# A nanobody against the PINc domain of PhoH2

Our target was the PINc domain of PhoH2, a protein from Mycolicibacterium smegmatis. The site combined a largely hydrophobic helical surface, a short loop and a strand.

Target sequence: RTYVLDTSVLLSDPWACTRFAEHEVVVPLVVISELEAKRHHHELGWFARQALRMFDDMRLEHGRLDQPVPVGTQGGTLHVELNHSDPSVLPAGFRNDSNDARILTVAANLAAEGKHVTLVSKDIPLRV

Starting nanobody: EVQLVESGGGVVQPGGSLRLSCAASGFKFEGSSISWVRQAPGKGPEWVSSIFSYEDDTLYADSVKGRFTISRDNSKNTLYLQMNSLRPEDTALYYCARDIVFEIGNLLQIFIRHSSQGTLVTVSS

The predicted pose of the binder on its target:
């Protein structure tokens, strides 16, 4: 399966990308930008910094994150998605420039390739 | 031109079985998710089942789990739906659709890109 993580997931659990067993984890680039925007937030800053540190550590170890890197202990992978931004895969009523729409567009583009995609949000426990 | 052509509908008694087929052309079948959708008389469309690029990666509506089996044959560009233990409430127009299917949390999102005309399945005594 393919799991697309939104920002709220990483602000709730900075290490969420390690919890998807053998599956593919995708972090849209806009999610990284939102974490950076929260780096010094009074309440959320600690969580944002832990998530960003984890990505920085992975980048140092593997050289780049725009290609899949191993995560966890069960054969899972993670990458930061720089592409899959074509809005035409969505009905016109869902297209806009918001960060939520950009994340949705990544999920829809991956699904259009026949992948089984789940977009993970903070409203859903990560330990399922 | 994308085309989806279904077959296999008919009249069957409760408890019976039918197998629907959907022949696809005009797109890369093996790299697409494909779904079965049904529409009972006087009702809106109801999603039935989806299959992703991998043949064993499937989803079913709760109403058909354990009774219906979706499958694909990429060498023939054909989608199948094996329907067993049919009930009167399964009576509907069944069509196949090339769609974008993904989950947000536990909620299924389906955006139909192309669909077939449909084949009627009637389950009655």
């Amino acid at each position: 399966r393919t799991y697309v993580l939104d920002t709220s997931v990483l602000l709730s659990d900075p290490w969420a990308c390690t919890r998807f067993a053998e599956h593919e984890v995708v972090v849209p680039l806009v999610v990284i930008s939102e974490l950076e925007a929260k780096r010094h937030h009074h309440e959320l800053g600690w969580f944002a910094r832990q998530a960003l540190r984890m990505f920085d550590d992975m980048r140092l170890e593997h050289g780049r994150l725009d290609q899949p890197v191993p995560v966890g202990t069960q054969g899972g992978t993670l990458h930061v998605e720089l592409n899959h931004s074509d809005p035409s895969v969505l009905p016109a009523g869902f297209r806009n420039d918001s960060n939520d729409a950009r994340i949705l567009t990544v999920a829809a583009n991956l699904a259009a390739e026949g992948k089984h995609v789940t977009l993970v949000s903070k409203d859903i426990p990560l330990r399922v | 031109e994308v085309q989806l052509v279904e077959s296999g509908g008919g009249v069957v008694q409760p408890g019976g079985s039918l197998r629907l087929s959907c022949a696809a052309s005009g797109f890369k079948f093996e790299g697409s998710s494909i779904s079965w959708v049904r529409q009972a008389p006087g009702k809106g469309p109801e999603w039935v089942s989806s299959i992703f690029s991998y043949e064993d990666d499937t989803l079913y509506a709760d109403s058909v789990k354990g009774r219906f089996t979706i499958s694909r044959d990429n060498s023939k560009n054909t989608l199948y739906l094996q329907m067993n233990s049919l009930r009167p409430e399964d009576t509907a127009l069944y069509y196949c659709a090339r769609d974008i299917v993904f989950e947000i949390g536990n909620l299924l999102q389906i955006f139909i890109r192309h669909s077939s005309q449909g084949t009627l399945v009637t389950v009655s005594s």

Every structure and outcome here was computed, and none was confirmed by experiment. Numbering ran sequentially along each chain, without an antibody scheme.

Let's get our bearings in the starting model. The binder's CDR1 and CDR2 region met the target loop G114–H116. In CDR3, E103 paired its backbone with target V117 and L119, while binder I100, F102 and F111 covered the hydrophobic surface. A script chose the edits, applying each round to the best design so far, the current lead.

## CDR3 and the helical surface

Round 1 tried V101E/R113V in CDR3, and predicted binding was greatly reduced. Binder V101 had only grazed target A111 and K115, and binder R113 had brushed target A112. Afterwards, the nanobody could not be placed reliably. Adding a negative charge while removing a positive one may have disturbed CDR3, but such light contacts explained little. The starting design remained the current lead.

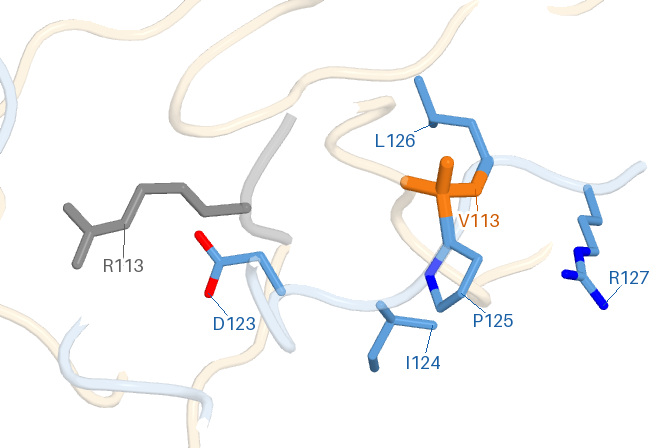
R113V, with the old binder laid onto the new pose, showing the old side chain in gray, the new in orange and target D123–R127 in blue. Throughout, dashed lines are the polar contacts of just the one model drawn; the text goes by what most predictions agree on, which may be fewer bonds.

Round 2 brought Y54T/F102L, which improved predicted binding. Position 54, in CDR2, had no steady target contact before or after. In CDR3, the new leucine kept the packing against target A108, A111 and V117, and exchanged target L104 for A107. A smaller aliphatic side chain plausibly suited this alanine-rich surface, although neither edit was tested alone. Both were carried forward.

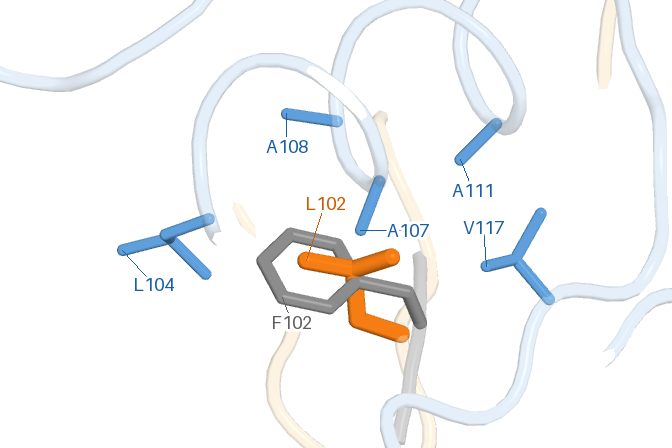
F102L beside target L104, A107, A108, A111 and V117.

## The target loop around G114 and H116

With G31S/S53G in round 3, predicted binding was essentially unchanged. Both positions, in CDR1 and CDR2 respectively, kept their backbone hydrogen bonds to target G114. Removing the serine side chain at 53 cost a further hydrogen bond and packing there. Meanwhile, binder I104 gained contact with target L126 and V128, and binder L107 with target L126, perhaps in compensation. The current lead stayed.

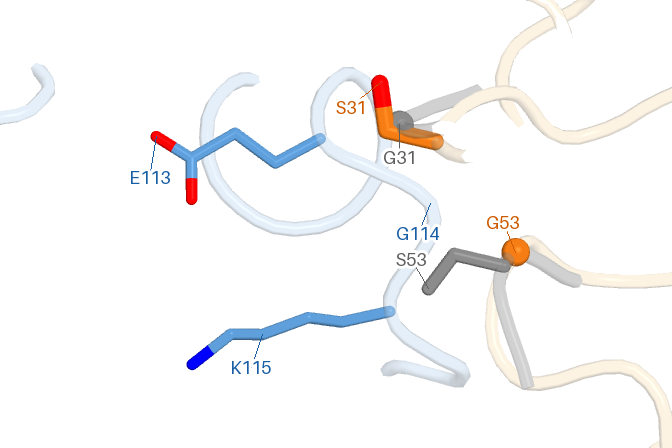
G31S/S53G beside target E113, G114 and K115.

Round 4 introduced D57Y/L59Q, and predicted binding was sharply reduced. At the far end of CDR2, both original residues had rested against target H116, with the aspartate also hydrogen bonding to it. The variant had no dependable pose. We might infer that this histidine favored a small polar partner beside a hydrophobic one, but we couldn't separate the edits. Both were dropped.

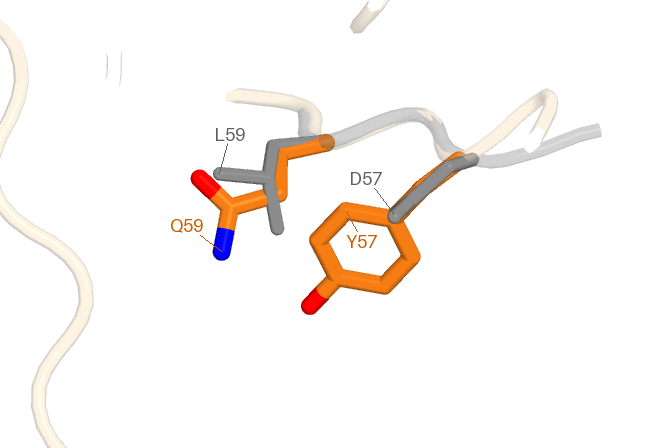
D57Y/L59Q, with the old binder laid onto the new pose and no target residue close enough to draw.

## The hydrophobic patch and its neighboring loop

In round 5, I100F/L102I reduced predicted binding. The phenylalanine kept position 100's contacts with target V89, A108 and A112, adding L90 and A111. The isoleucine at 102 held target A107 and A108 but let go of A111 and V117. Farther off, binder G31 lost its bond to target G114, and binder F52 its packing on target K115. Extra bulk may have shifted the nanobody away from that loop. The pair was not kept.

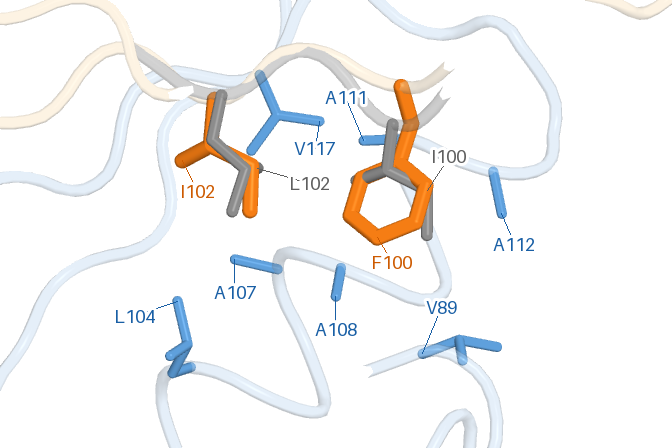
I100F/L102I among target V89, A107, A108, A111, A112 and V117.

Round 6 combined F52L/L59Y/L102I/F111M, leaving predicted binding greatly reduced. Binder F52 and L59 had lain against the target loop, L102 against the helix, and F111 against target L90, P91 and F94. With all these changed, no trustworthy arrangement emerged. Losing the rings at 52 and 111 could have mattered, but no single edit could be blamed. The current lead stood.

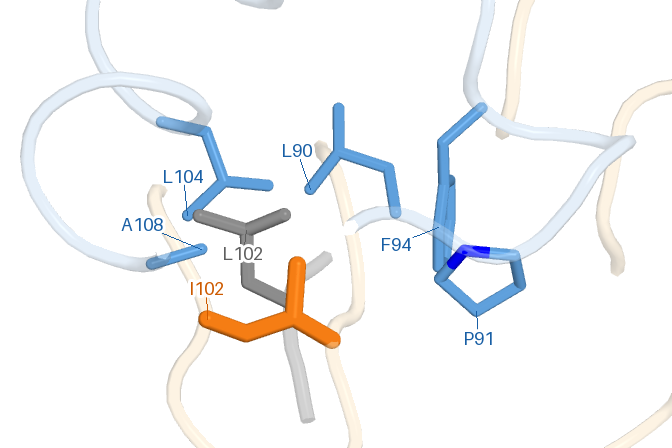
L102I, with the old binder laid onto the new pose, near target L90, P91, F94, L104 and A108.

Round 7 tried G31S/S33T/S53G/D56G, and predicted binding was improved. Positions 31 and 53 behaved as in round 3. Binder T33 only skimmed target A111 and G114, as the serine had, and position 56 still had no steady contact. The gains appeared next door: binder T54 now hydrogen bonded to the backbone of target G114, and binder E55 to that of target R1.

Comparison with round 3 pointed to S33T, D56G or both, possibly acting with the other edits. Glycine permits unusual backbone angles, so CDR2 may have settled closer to the target. All four edits joined the current lead.

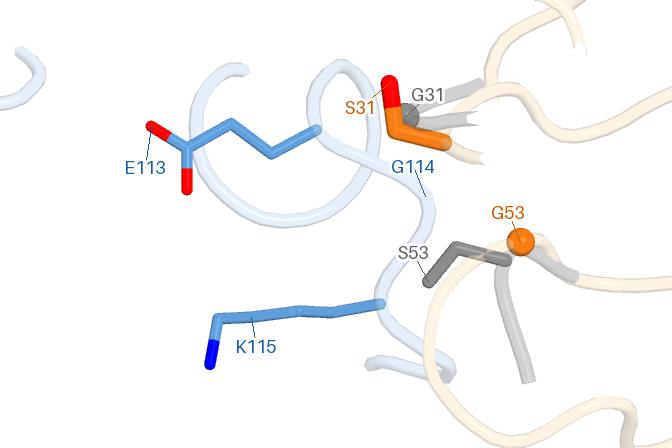
S53G/G31S beside target E113, G114 and K115.

In round 8, L102I alone improved predicted binding. The side chain again kept target A107 and A108 while giving up A111 and V117, so the contacts offered no obvious reason. Isoleucine branches near the backbone and favors extended conformations, which might have supported the strand pairing of binder E103. This also cast suspicion on I100F in round 5, though the background had since changed. I102 was carried forward.

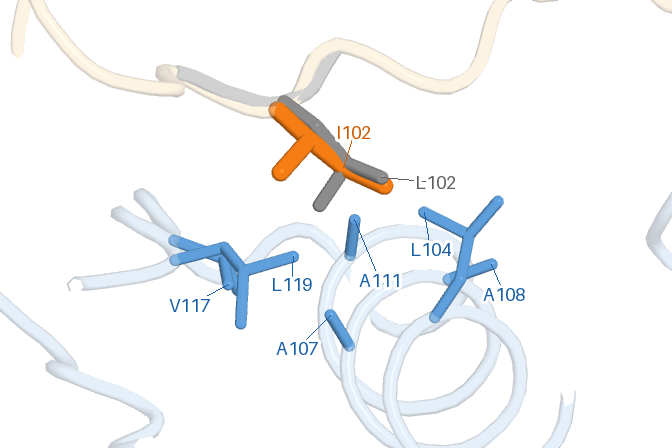
L102I beside target L104, A107, A108, A111, V117 and L119.

## The flanks of the site

Round 9 made S31K/G53A/E55S/F111W, and predicted binding was strongly reduced. Positions 31 and 53 kept their backbone bonds to target G114, with the alanine adding packing. Position 55 lost its bond to target R1 and merely brushed target H116. The tryptophan retained the phenylalanine's contacts and reached target L104 and V128. Other contacts formed too, but binder I100 lost target A108, so the larger ring may have crowded its neighbor. None of these edits was kept.

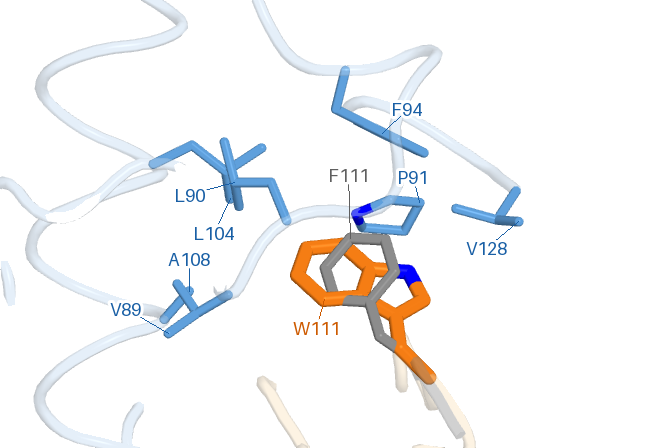
F111W among target V89, L90, P91, F94, L104, A108 and V128.

With S31K/E55Y in round 10, predicted binding was reduced. The lysine preserved the backbone bond to target G114, whereas the tyrosine only grazed target R1, where glutamate had made a hydrogen bond. As in round 9, the binder became more positive near target R1 and K115, which may have been unfavorable. The current lead was retained.

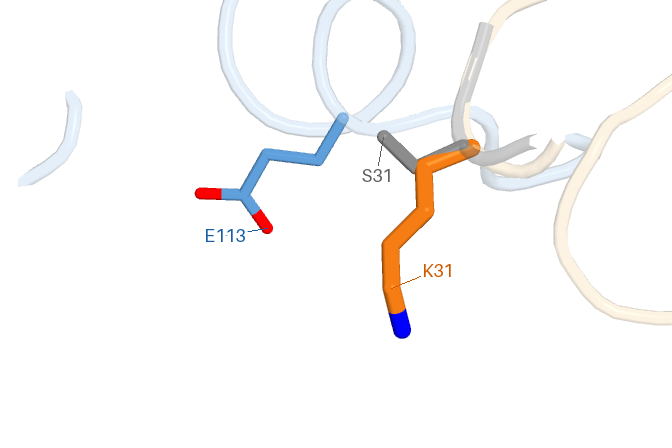
S31K beside target E113.

## CDR3 along the helix and strand

Round 11 introduced S31Q/I100W/I104M/F111L, which greatly reduced predicted binding. Previously, binder S31 had bonded to target G114, binder I104 had leaned on target L119, and binder I100 and F111 had covered the hydrophobic patch. The new pose was too uncertain to read. Since the CDR3 replacements were all hydrophobic, shape probably mattered too, although no edit was isolated. The set was discarded.

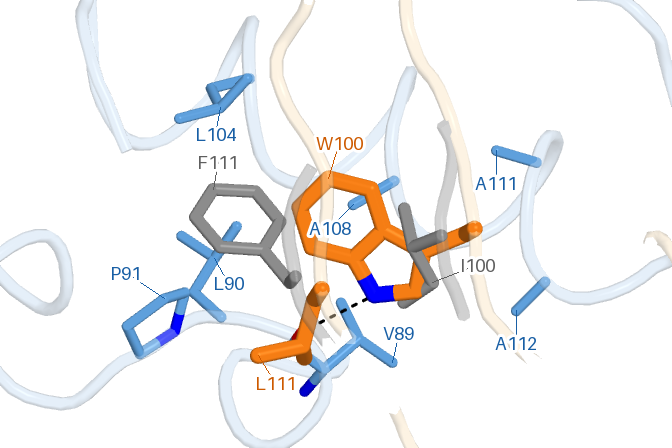
I100W/F111L near target V89, L90, P91, L104, A108, A111 and A112.

In round 12, G105W/Q109W left predicted binding sharply reduced. Binder G105 had lightly touched target L119, and binder Q109 had packed against target F94. No reliable placement survived. Two large rings may have been hard to accommodate, particularly where one replaced a flexible glycine beside the strand pairing. Neither was carried forward.

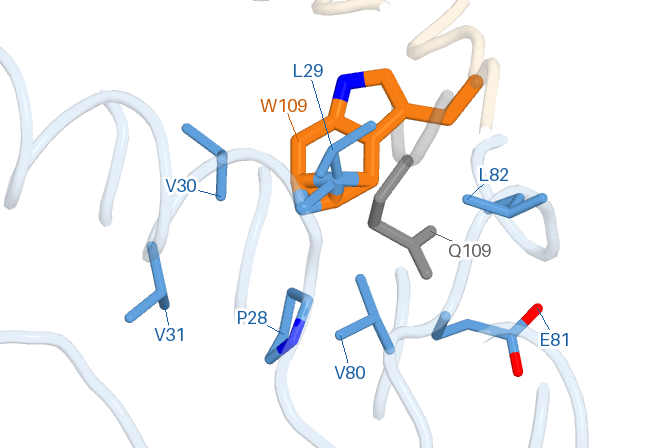
Q109W, with the old binder laid onto the new pose, near target P28–V31 and V80–L82.

Round 13 tried T33S/T54Y/V101I/I102F, and predicted binding was greatly reduced. Positions 33 and 101 stayed marginal. The tyrosine kept the backbone bond at 54 and added packing across target E113–K115, while the phenylalanine added target L104, A111 and V117. Binder G105 even regained a backbone bond to target L119. These gains didn't explain the loss, but restoring both rings reversed round 2, consistent with a preference for smaller residues at one or both positions. The current lead stayed.

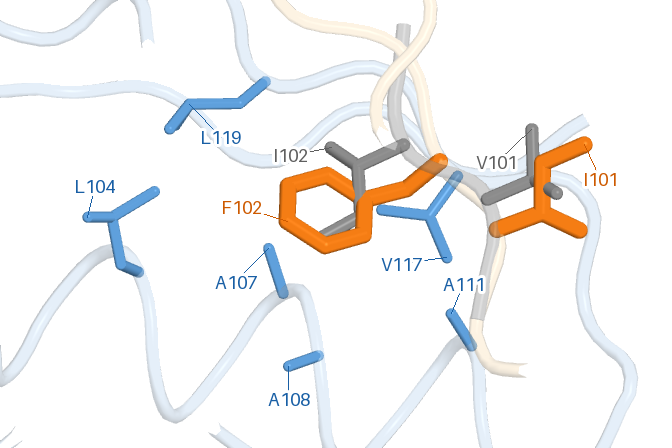
I102F/V101I beside target L104, A107, A108, A111, V117 and L119.

After R113Q in round 14, predicted binding was about unchanged. The arginine's faint contact with target A112 disappeared, while binder E103 gained packing on target H116, and binder I104 on target R127. Binder E55 also lost its bond to target R1, cautioning us against blaming that bond alone for rounds 9 and 10. The edit was not adopted.

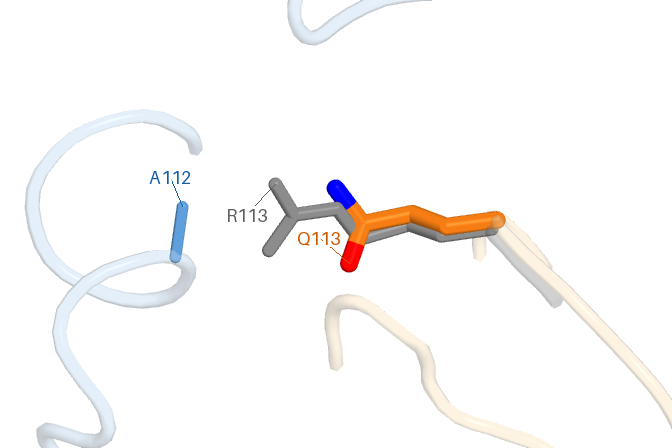
R113Q beside target A112.

## The whole interface

The best design came from round 8 and carried G31S/S33T/S53G/Y54T/D56G/F102I. Its predicted binding was greatly improved over the start, with moderate confidence in the modelled interface.

Final nanobody: EVQLVESGGGVVQPGGSLRLSCAASGFKFESSTISWVRQAPGKGPEWVSSIFGTEGDTLYADSVKGRFTISRDNSKNTLYLQMNSLRPEDTALYYCARDIVIEIGNLLQIFIRHSSQGTLVTVSS

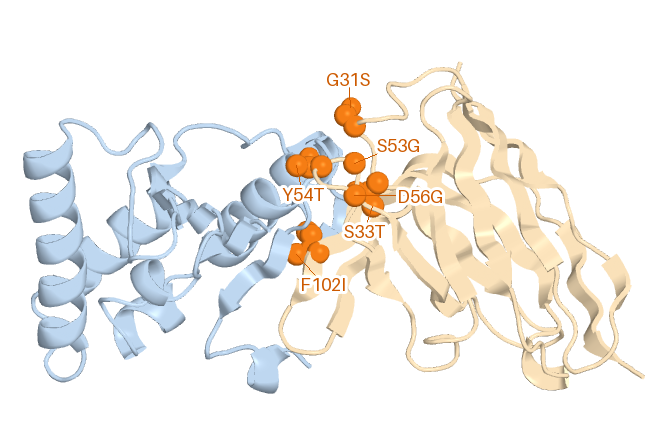
The final complex, with the target pale blue, the binder pale orange and side chains differing from the start as orange spheres.

So what did this target want? On the helical surface, the predictions favored compact hydrophobic side chains: binder I100 against target V89, A108 and A112, and binder I102 against target A107 and A108. Only isoleucine over leucine at 102 was an isolated gain. Binder F111 supplied an aromatic partner for target L90, P91 and F94.

Along the strand, the favored design used binder E103 for backbone pairing and a salt bridge to target R1, with binder I104 against target L119. Small binder residues at 31, 53 and 54 offered backbone bonds to target G114, while binder F52, D57 and L59 gave target H116 aromatic, acidic and aliphatic partners.

The predictions disfavored combinations that put large rings at binder 100, 102, 105 or 109, replaced F111 or the partners of target H116, or added positive charge around binder 31 and 55. They favored modest side chains and matched backbones over simply adding contacts.